Biochemist: The target is an archaeal YkgJ family cysteine cluster protein, with this sequence: MGVLLENKKILDDEIKLTKKTPLKEVLKFAYSCKCEMCSNGCKYGSGFLVEEDIGRIAKILNIKEEVLKKEFLEEIEKFNTKRFRPKILKQNRPYGKCIFFDEELKCKIHEAKPLECKISMACKPFGEQLSLWFMLDHFVNKDDAESVRQYAVYLKSGGKTLKGAELEVLVPDKEKLKKILSYEILK

The starting design is an 86-residue minibinder: NPYLDKLKELKEQLEAGSRNAKKILREAWLTLKAHYKVEPKNEYVIKAFEIHNAFYRPFRSGGGEFTKEDQIEFLKDVIEIVEKVQ

Predicted starting complex, target first:
């Protein structure tokens, strides 16, 4: 039952995800993969966690969530939203090995592979749209004025997005959007 | 090697600040993807694509605070690997 049963029709640029695409449909494209290319990707970074990922990882590691967060995760802020990801070992590079990667076992948490790790797979045909969907669903917060301002800067600087995530769609009250962008509404 | 030539051109554009960095890194990703489609079994082609793909996706979606120097270093690393494809 994988998305790959229709694999000839599924390339990075052929699927059409929108801001409104539900997680259930996204998961059809975001399956777990152990191929060599995907395993090697864990040498260079880690994916962001949704809340459900934290519970699942803590369970398979048989540790408390607070221990997981303190010892194995780091917090990164994007669009004024904080999310956890597995720590990465950076030496003298801006990228590094995921703390859960092992040369023999590959991903130690494969049984609970995080949502973004599944959608960020190097071998997958849909990575750009899936990454944008994750950004819009889990980082851009339409109810946070600063998040909206950072998203506006992102768009103005040439950032790509998905259909249905235009500023005027996210904040349909034109006067409120104007006040947000002019800092008349701080929060 | 047209892929290497393109990557070097993109790095020069990034260093000069003449184009939007997100667009430059996206074009680098597309260049490496195209190279991979032609030589999918070449270890250096695979490695270069994996490194840039791991960096590009978090960066495009606001993946942390990557400096201009970080972006240049990624392209430099990738170019050095692609130079070995001969």
């Amino acid at each position: 039952m994988g998305v790959l049963l229709e694999n000839k029709k599924i390339l990075d640029d052929e699927i059409k995800l929108t801001k409104k695409t539900p997680l259930k449909e996204v998961l059809k494209f975001a399956y777990s993969c152990k191929c060599e290319m995907c395993s090697n990707g864990c040498k260079y970074g880690s994916g962001f966690l949704v809340e459900e990922d934290i519970g699942r990882i803590a369970k398979i590691l048989n540790i408390k969530e607070e221990v997981l967060k303190k010892e194995f995760l780091e917090e990164i802020e994007k669009f004024n939203t904080k999310r956890f990801r597995p720590k990465i070992l950076k030496q003298n590079r801006p990228y590094g090995k995921c703390i859960f990667f092992d040369e023999e076992l590959k991903c130690k948490i494969h049984e609970a592979k995080p949502l973004e790790c599944k959608i960020s797979m190097a071998c997958k045909p849909f990575g750009e749209q899936l990454s944008l969907w994750f950004m819009l669903d889990h980082f851009v917060n339409k109810d946070d004025a600063e998040s909206v301002r950072q998203y506006a800067v992102y768009l103005k600087s040439g950032g790509k997005t998905l259909k249905g995530a235009e500023l005027e769609v996210l904040v349909p009250d034109k006067e409120k959007l104007k006040k947000i962008l002019s800092y008349e509404i701080l929060k | 090697n047209p892929y290497l030539d393109k990557l070097k051109e993109l790095k020069e554009q990034l260093e000069a600040g003449s184009r939007n960095a997100k667009k430059i890194l996206r074009e680098a990703w597309l260049t490496l993807k195209a190279h991979y489609k032609v030589e999918p079994k070449n270890e250096y082609v695979i490695k270069a694509f994996e490194i840039h793909n791991a960096f590009y996706r978090p960066f495009r979606s606001g993946g942390g605070e990557f400096t201009k120097e970080d972006q240049i270093e990624f392209l430099k690393d990738v170019i050095e690997i692609v130079e070995k494809v001969q």

Structural biologist: All the structures and binding changes here are computed predictions, not laboratory measurements.

Biochemist: What does I51Q do, in the binder's third helix?

Structural biologist: It leaves predicted binding about the same, so the starting design stays. I51 rests against target Y44 and Y95, whereas glutamine only grazes Y44. That hydrophobic contact appears dispensable here.

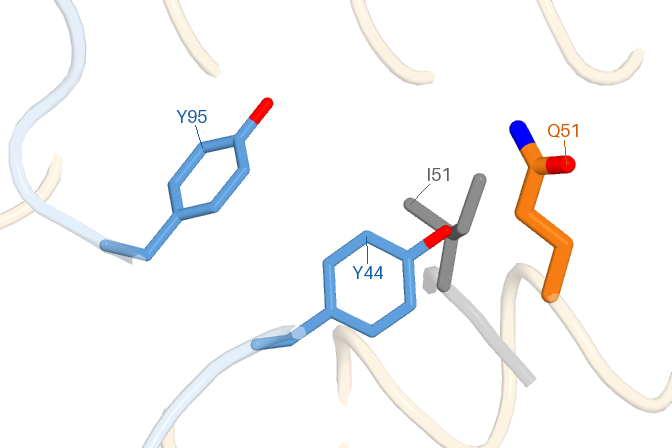
I51Q beside target Y44 and Y95, with the old side chain gray, the new one orange and target residues blue. Dashes in these pictures mark polar contacts in a single prediction; the text goes by what most predictions agree on, which may be fewer bonds.

Biochemist: What about K22R/S61R/G62A/E73D?

Structural biologist: Predicted binding hardly moves, and none is kept. R22 hydrogen-bonds to target S157, R61 trades target K78 and M135 for F48 and a salt bridge with E116, and A62 meets target K78. The shorter D73 loses the salt bridge to target R93. Gains and losses may cancel.

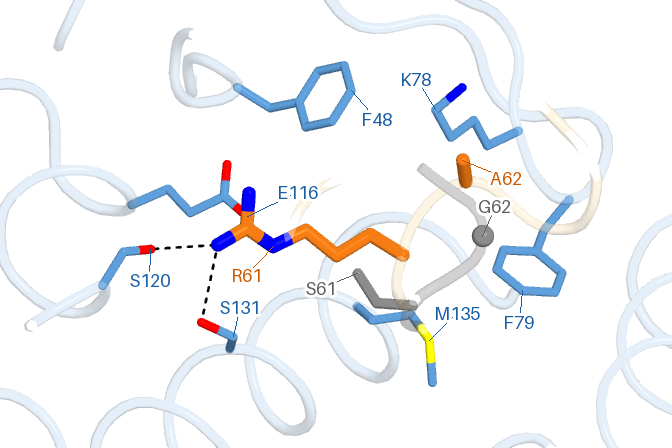
S61R and G62A near target F48, K78, E116 and M135.

Biochemist: And D70I, in helix 4?

Structural biologist: It is predicted to weaken binding and is dropped. D70 lies against target P94, but the mutant cannot be placed reliably on the target, so contacts don't explain the loss.

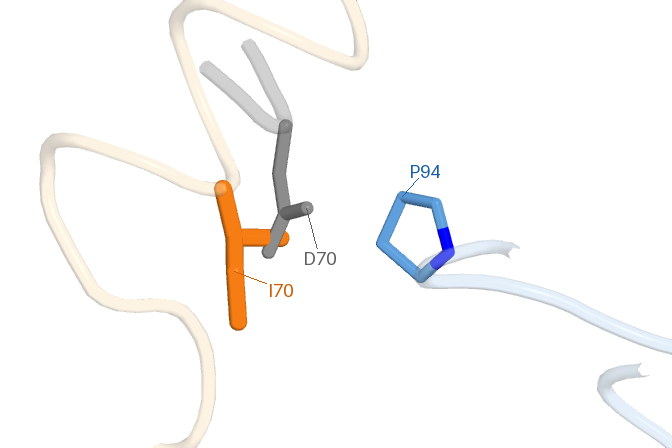
D70I beside target P94.

Biochemist: How does K22Y fare, in helix 2?

Structural biologist: This mutant is predicted to bind far better and becomes the best design so far. Lysine only brushes target Y154, S157 and G159, while tyrosine settles against them. A broad aromatic ring probably covers this patch better than a flexible, charged chain. Arginine also reaches it without an overall gain, though other substitutions cloud that comparison.

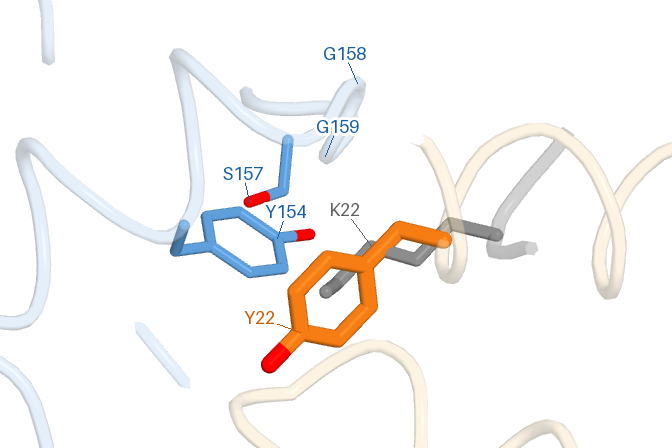
K22Y with target Y154, S157, G158 and G159.

Biochemist: With Y22 in place, what does F49K do in helix 3?

Structural biologist: It is predicted to bind worse, so F49 stays. Phenylalanine leans on target M37, which lysine scarcely reaches, and binder F74 loses touch with target P94. Methionine's nonpolar side chain likely prefers a ring to a charged neighbor.

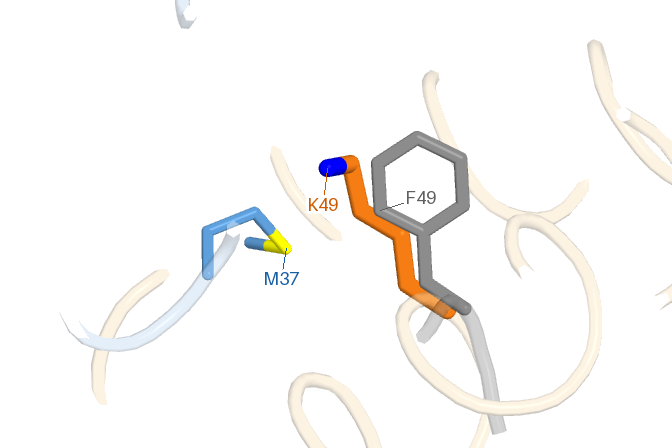
F49K beside target M37.

Biochemist: And P58E, further along that helix?

Structural biologist: Predicted binding is essentially unchanged, and proline stays. The backbone hydrogen bond to target K78 persists, and glutamate adds a salt bridge with target R85. That pairing may only repay the cost of drawing both charges away from water.

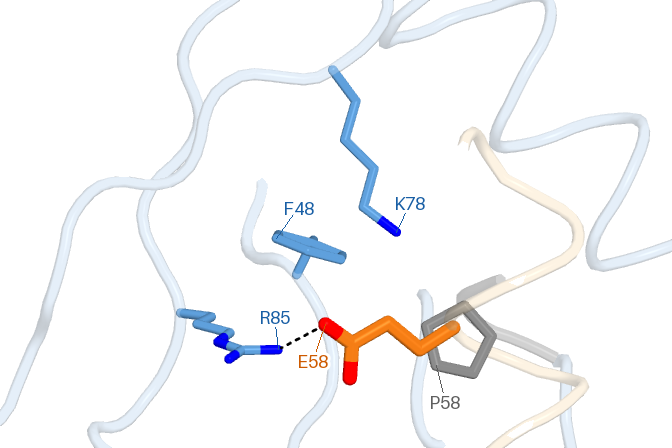
P58E with target F48, K78 and R85.

Biochemist: What happens with I51W?

Structural biologist: It is predicted to weaken binding sharply and is discarded. Tryptophan keeps contact with target Y44 but loses Y95, and binder D77 no longer nestles against target R93. Since glutamine gives up Y95 harmlessly, the likelier problem is bulk disturbing the surrounding fit.

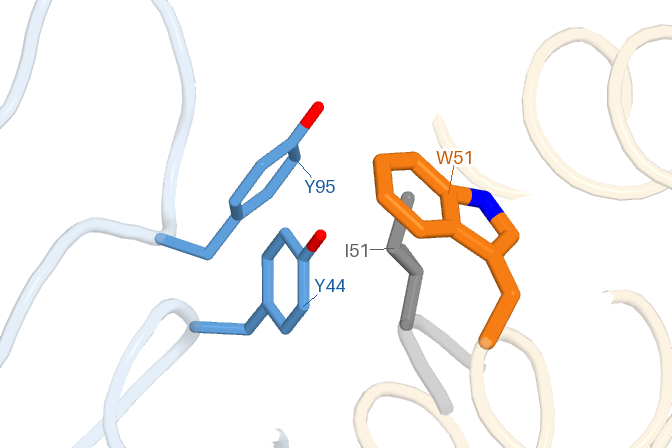
I51W beside target Y44 and Y95.

Biochemist: How about R26E/I51Y/R60Y/S61V?

Structural biologist: The mutant is predicted to bind far worse and is set aside. It has no dependable bound arrangement. In the best design so far, R26 forms a salt bridge with target E128, R60 hydrogen-bonds to target G127 and S131, and S61 to target K78. Glutamate could repel E128 and tyrosine could crowd binder position 51, but no single substitution can be blamed.

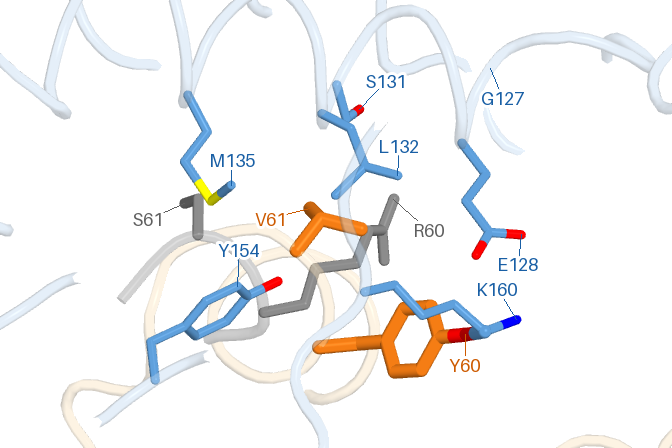
R60Y and S61V near target G127, E128, S131, M135 and Y154.

Biochemist: What does R26K do alone, in helix 2?

Structural biologist: It is predicted to weaken binding greatly, so arginine stays. Lysine loses the salt bridge to target E128 yet remains near the positive charge of target K160. Binder Y56 also loses its hydrogen bond to E128, and binder Y36 its contact with target M37. Charge alone seems insufficient, and arginine's reach and broad guanidinium group probably matter.

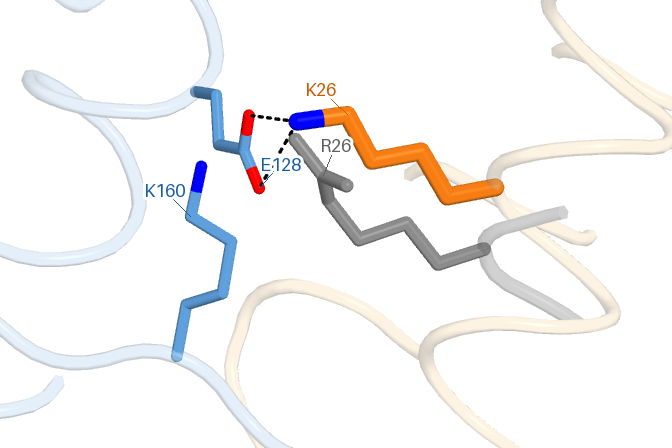
R26K with target E128 and K160.

Biochemist: And P58A?

Structural biologist: There is no appreciable change in predicted binding, and it isn't kept. Like proline and glutamate, alanine hydrogen-bonds to target K78 through its backbone, which may explain this position's tolerance.

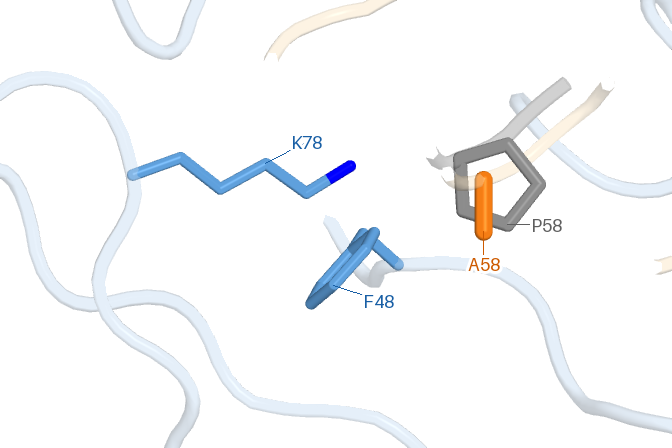
P58A beside target F48 and K78.

Biochemist: What comes of Y22T/R26Q/K47I/I51Y?

Structural biologist: Together they are predicted to weaken binding severely, and all are dropped. No trustworthy placement emerges. The mutant removes both the ring facing target Y154 and the arginine paired with target E128. It also enlarges binder position 51 and replaces K47, which only skims target Y44. Earlier mutants make the first three changes plausible culprits, but their shares are unknown.

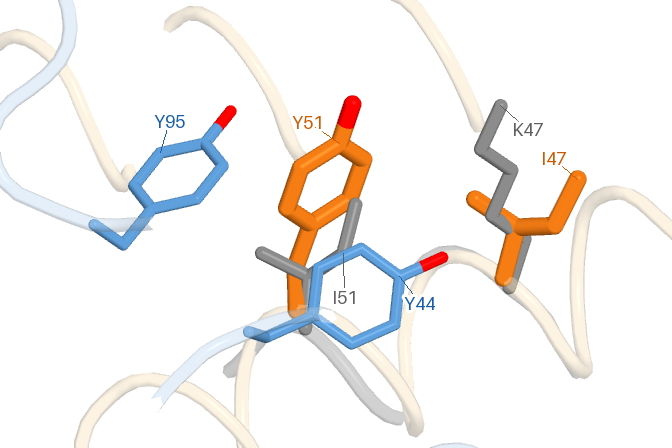
I51Y and K47I near target Y44 and Y95, with the mutant overlaid on the earlier design's pose.

Biochemist: What about S61Y, at the end of helix 3?

Structural biologist: This one is predicted to bind worse, so serine stays. Serine hydrogen-bonds to target K78 and touches M135. Tyrosine extends to target F48, F134 and F139 and hydrogen-bonds to E116 and the S131 backbone. Those added contacts don't explain the loss. Binder F74 does leave target P94, so perhaps accommodating the rigid ring shifts the binder.

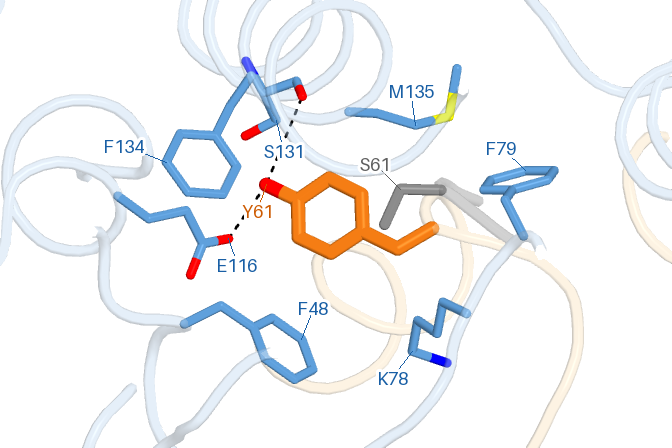
S61Y among target F48, K78, E116, S131, F134 and M135.

Biochemist: How does W29Q/P58A/F59R/G63E fare?

Structural biologist: It is predicted to bind much worse and is not carried forward. Its position on the target is uncertain. Beforehand, W29 in helix 2 lies against target E128, while F59 and the loop residue G63 hardly meet target K78. P58A is tolerated alone, which points toward the other substitutions, possibly through a loss of aromatic support for the interface or fold.

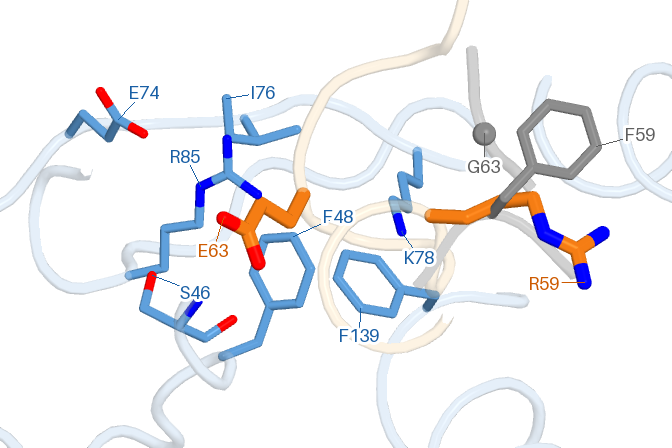
G63E and F59R near target F48, I76, K78 and R85, with the mutant overlaid on the earlier design's pose.

Biochemist: And R60M, in helix 3?

Structural biologist: Predicted binding holds about level, and R60 remains. Methionine gives up the hydrogen bonds to target G127 and S131, but lies along E128, S131 and L132 and keeps the backbone hydrogen bond to target Y154. A long side chain may be enough here, even without charge.

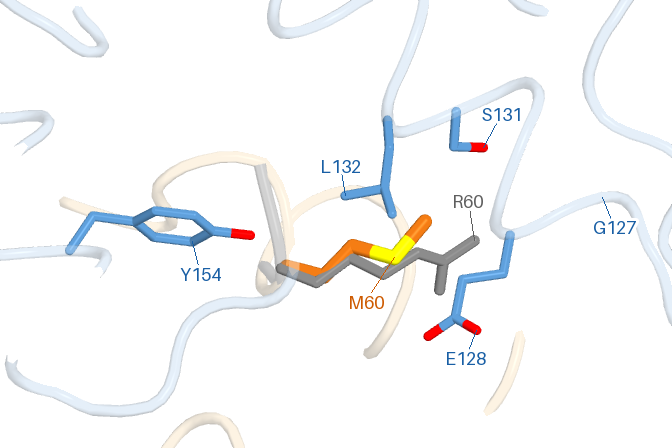
R60M with target G127, E128, S131, L132 and Y154.

Biochemist: What does K33R/S61K/E73I/F74V do?

Structural biologist: It is predicted to strengthen binding greatly, and all four substitutions are kept. In helix 2, K33 barely reaches target D12, whereas R33 hydrogen-bonds to the backbone of target P125. K61 gives up serine's hydrogen bond to target K78, but runs along target F48, F134 and M135, forming a salt bridge with E116 and a hydrogen bond to S131. Its flexible hydrocarbon stem and charged tip seem suited to that mixed pocket.

In helix 4, I73 still touches target R93 and P94 but loses the salt bridge, and V74 retains phenylalanine's contacts with target P94 and Y95. No substitution can take the credit alone, especially as R61 also pairs with target E116 in a mutant with no predicted gain.

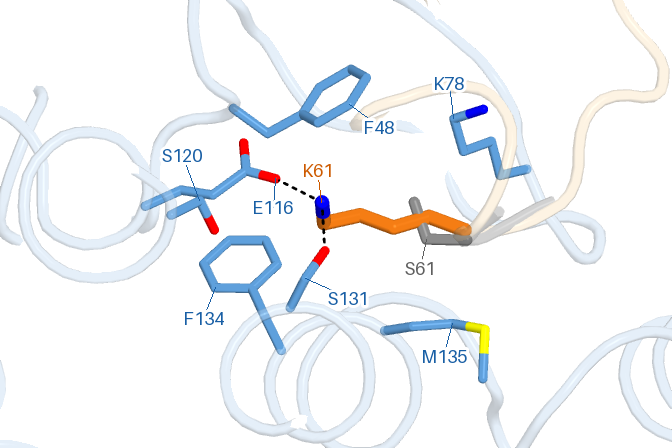
S61K among target F48, K78, E116, S131, F134 and M135.

Biochemist: Which design is best overall?

Structural biologist: The one carrying K22Y/K33R/S61K/E73I/F74V, which is predicted to bind far better than the start and has a confidently modelled interface. Its sequence is: NPYLDKLKELKEQLEAGSRNAYKILREAWLTLRAHYKVEPKNEYVIKAFEIHNAFYRPFRKGGGEFTKEDQIIVLKDVIEIVEKVQ

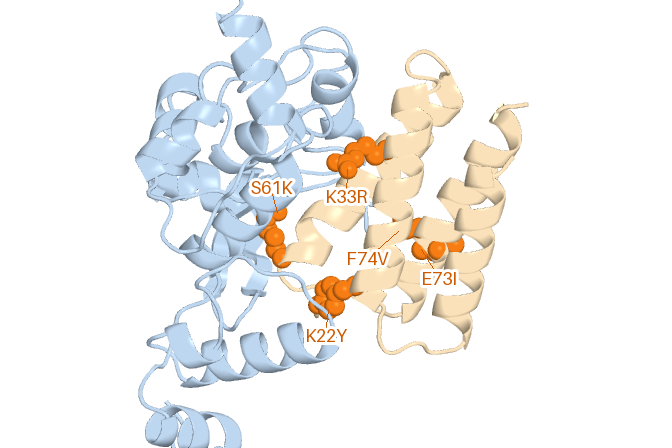
The whole final complex, with the target pale blue, the binder pale orange and side chains that differ from the start as orange spheres.

Biochemist: So what does this target want from a binder?

Structural biologist: The predictions most clearly favor tyrosine at binder position 22 against target Y154, S157 and G159, arginine at 26 paired with target E128, and phenylalanine at 49 against target M37. Single substitutions support each, as well as aspartate over isoleucine at 70.

As a group, they also favor arginine at 33 reaching the target backbone, lysine at 61 in the pocket around target E116, and branched hydrophobic residues at 73 and 74 over target R93, P94 and Y95. Binder positions 58 and 60 look more forgiving, with backbone hydrogen bonds that survive the single substitutions.

The predictions argue against a bulky ring at binder position 51 or 61, lysine at 26 or 49, and changing W29, F59 and G63 together. They favor side chains that fit without disturbing their neighbors, since an extra salt bridge or a wider spread of contacts does not reliably improve predicted binding.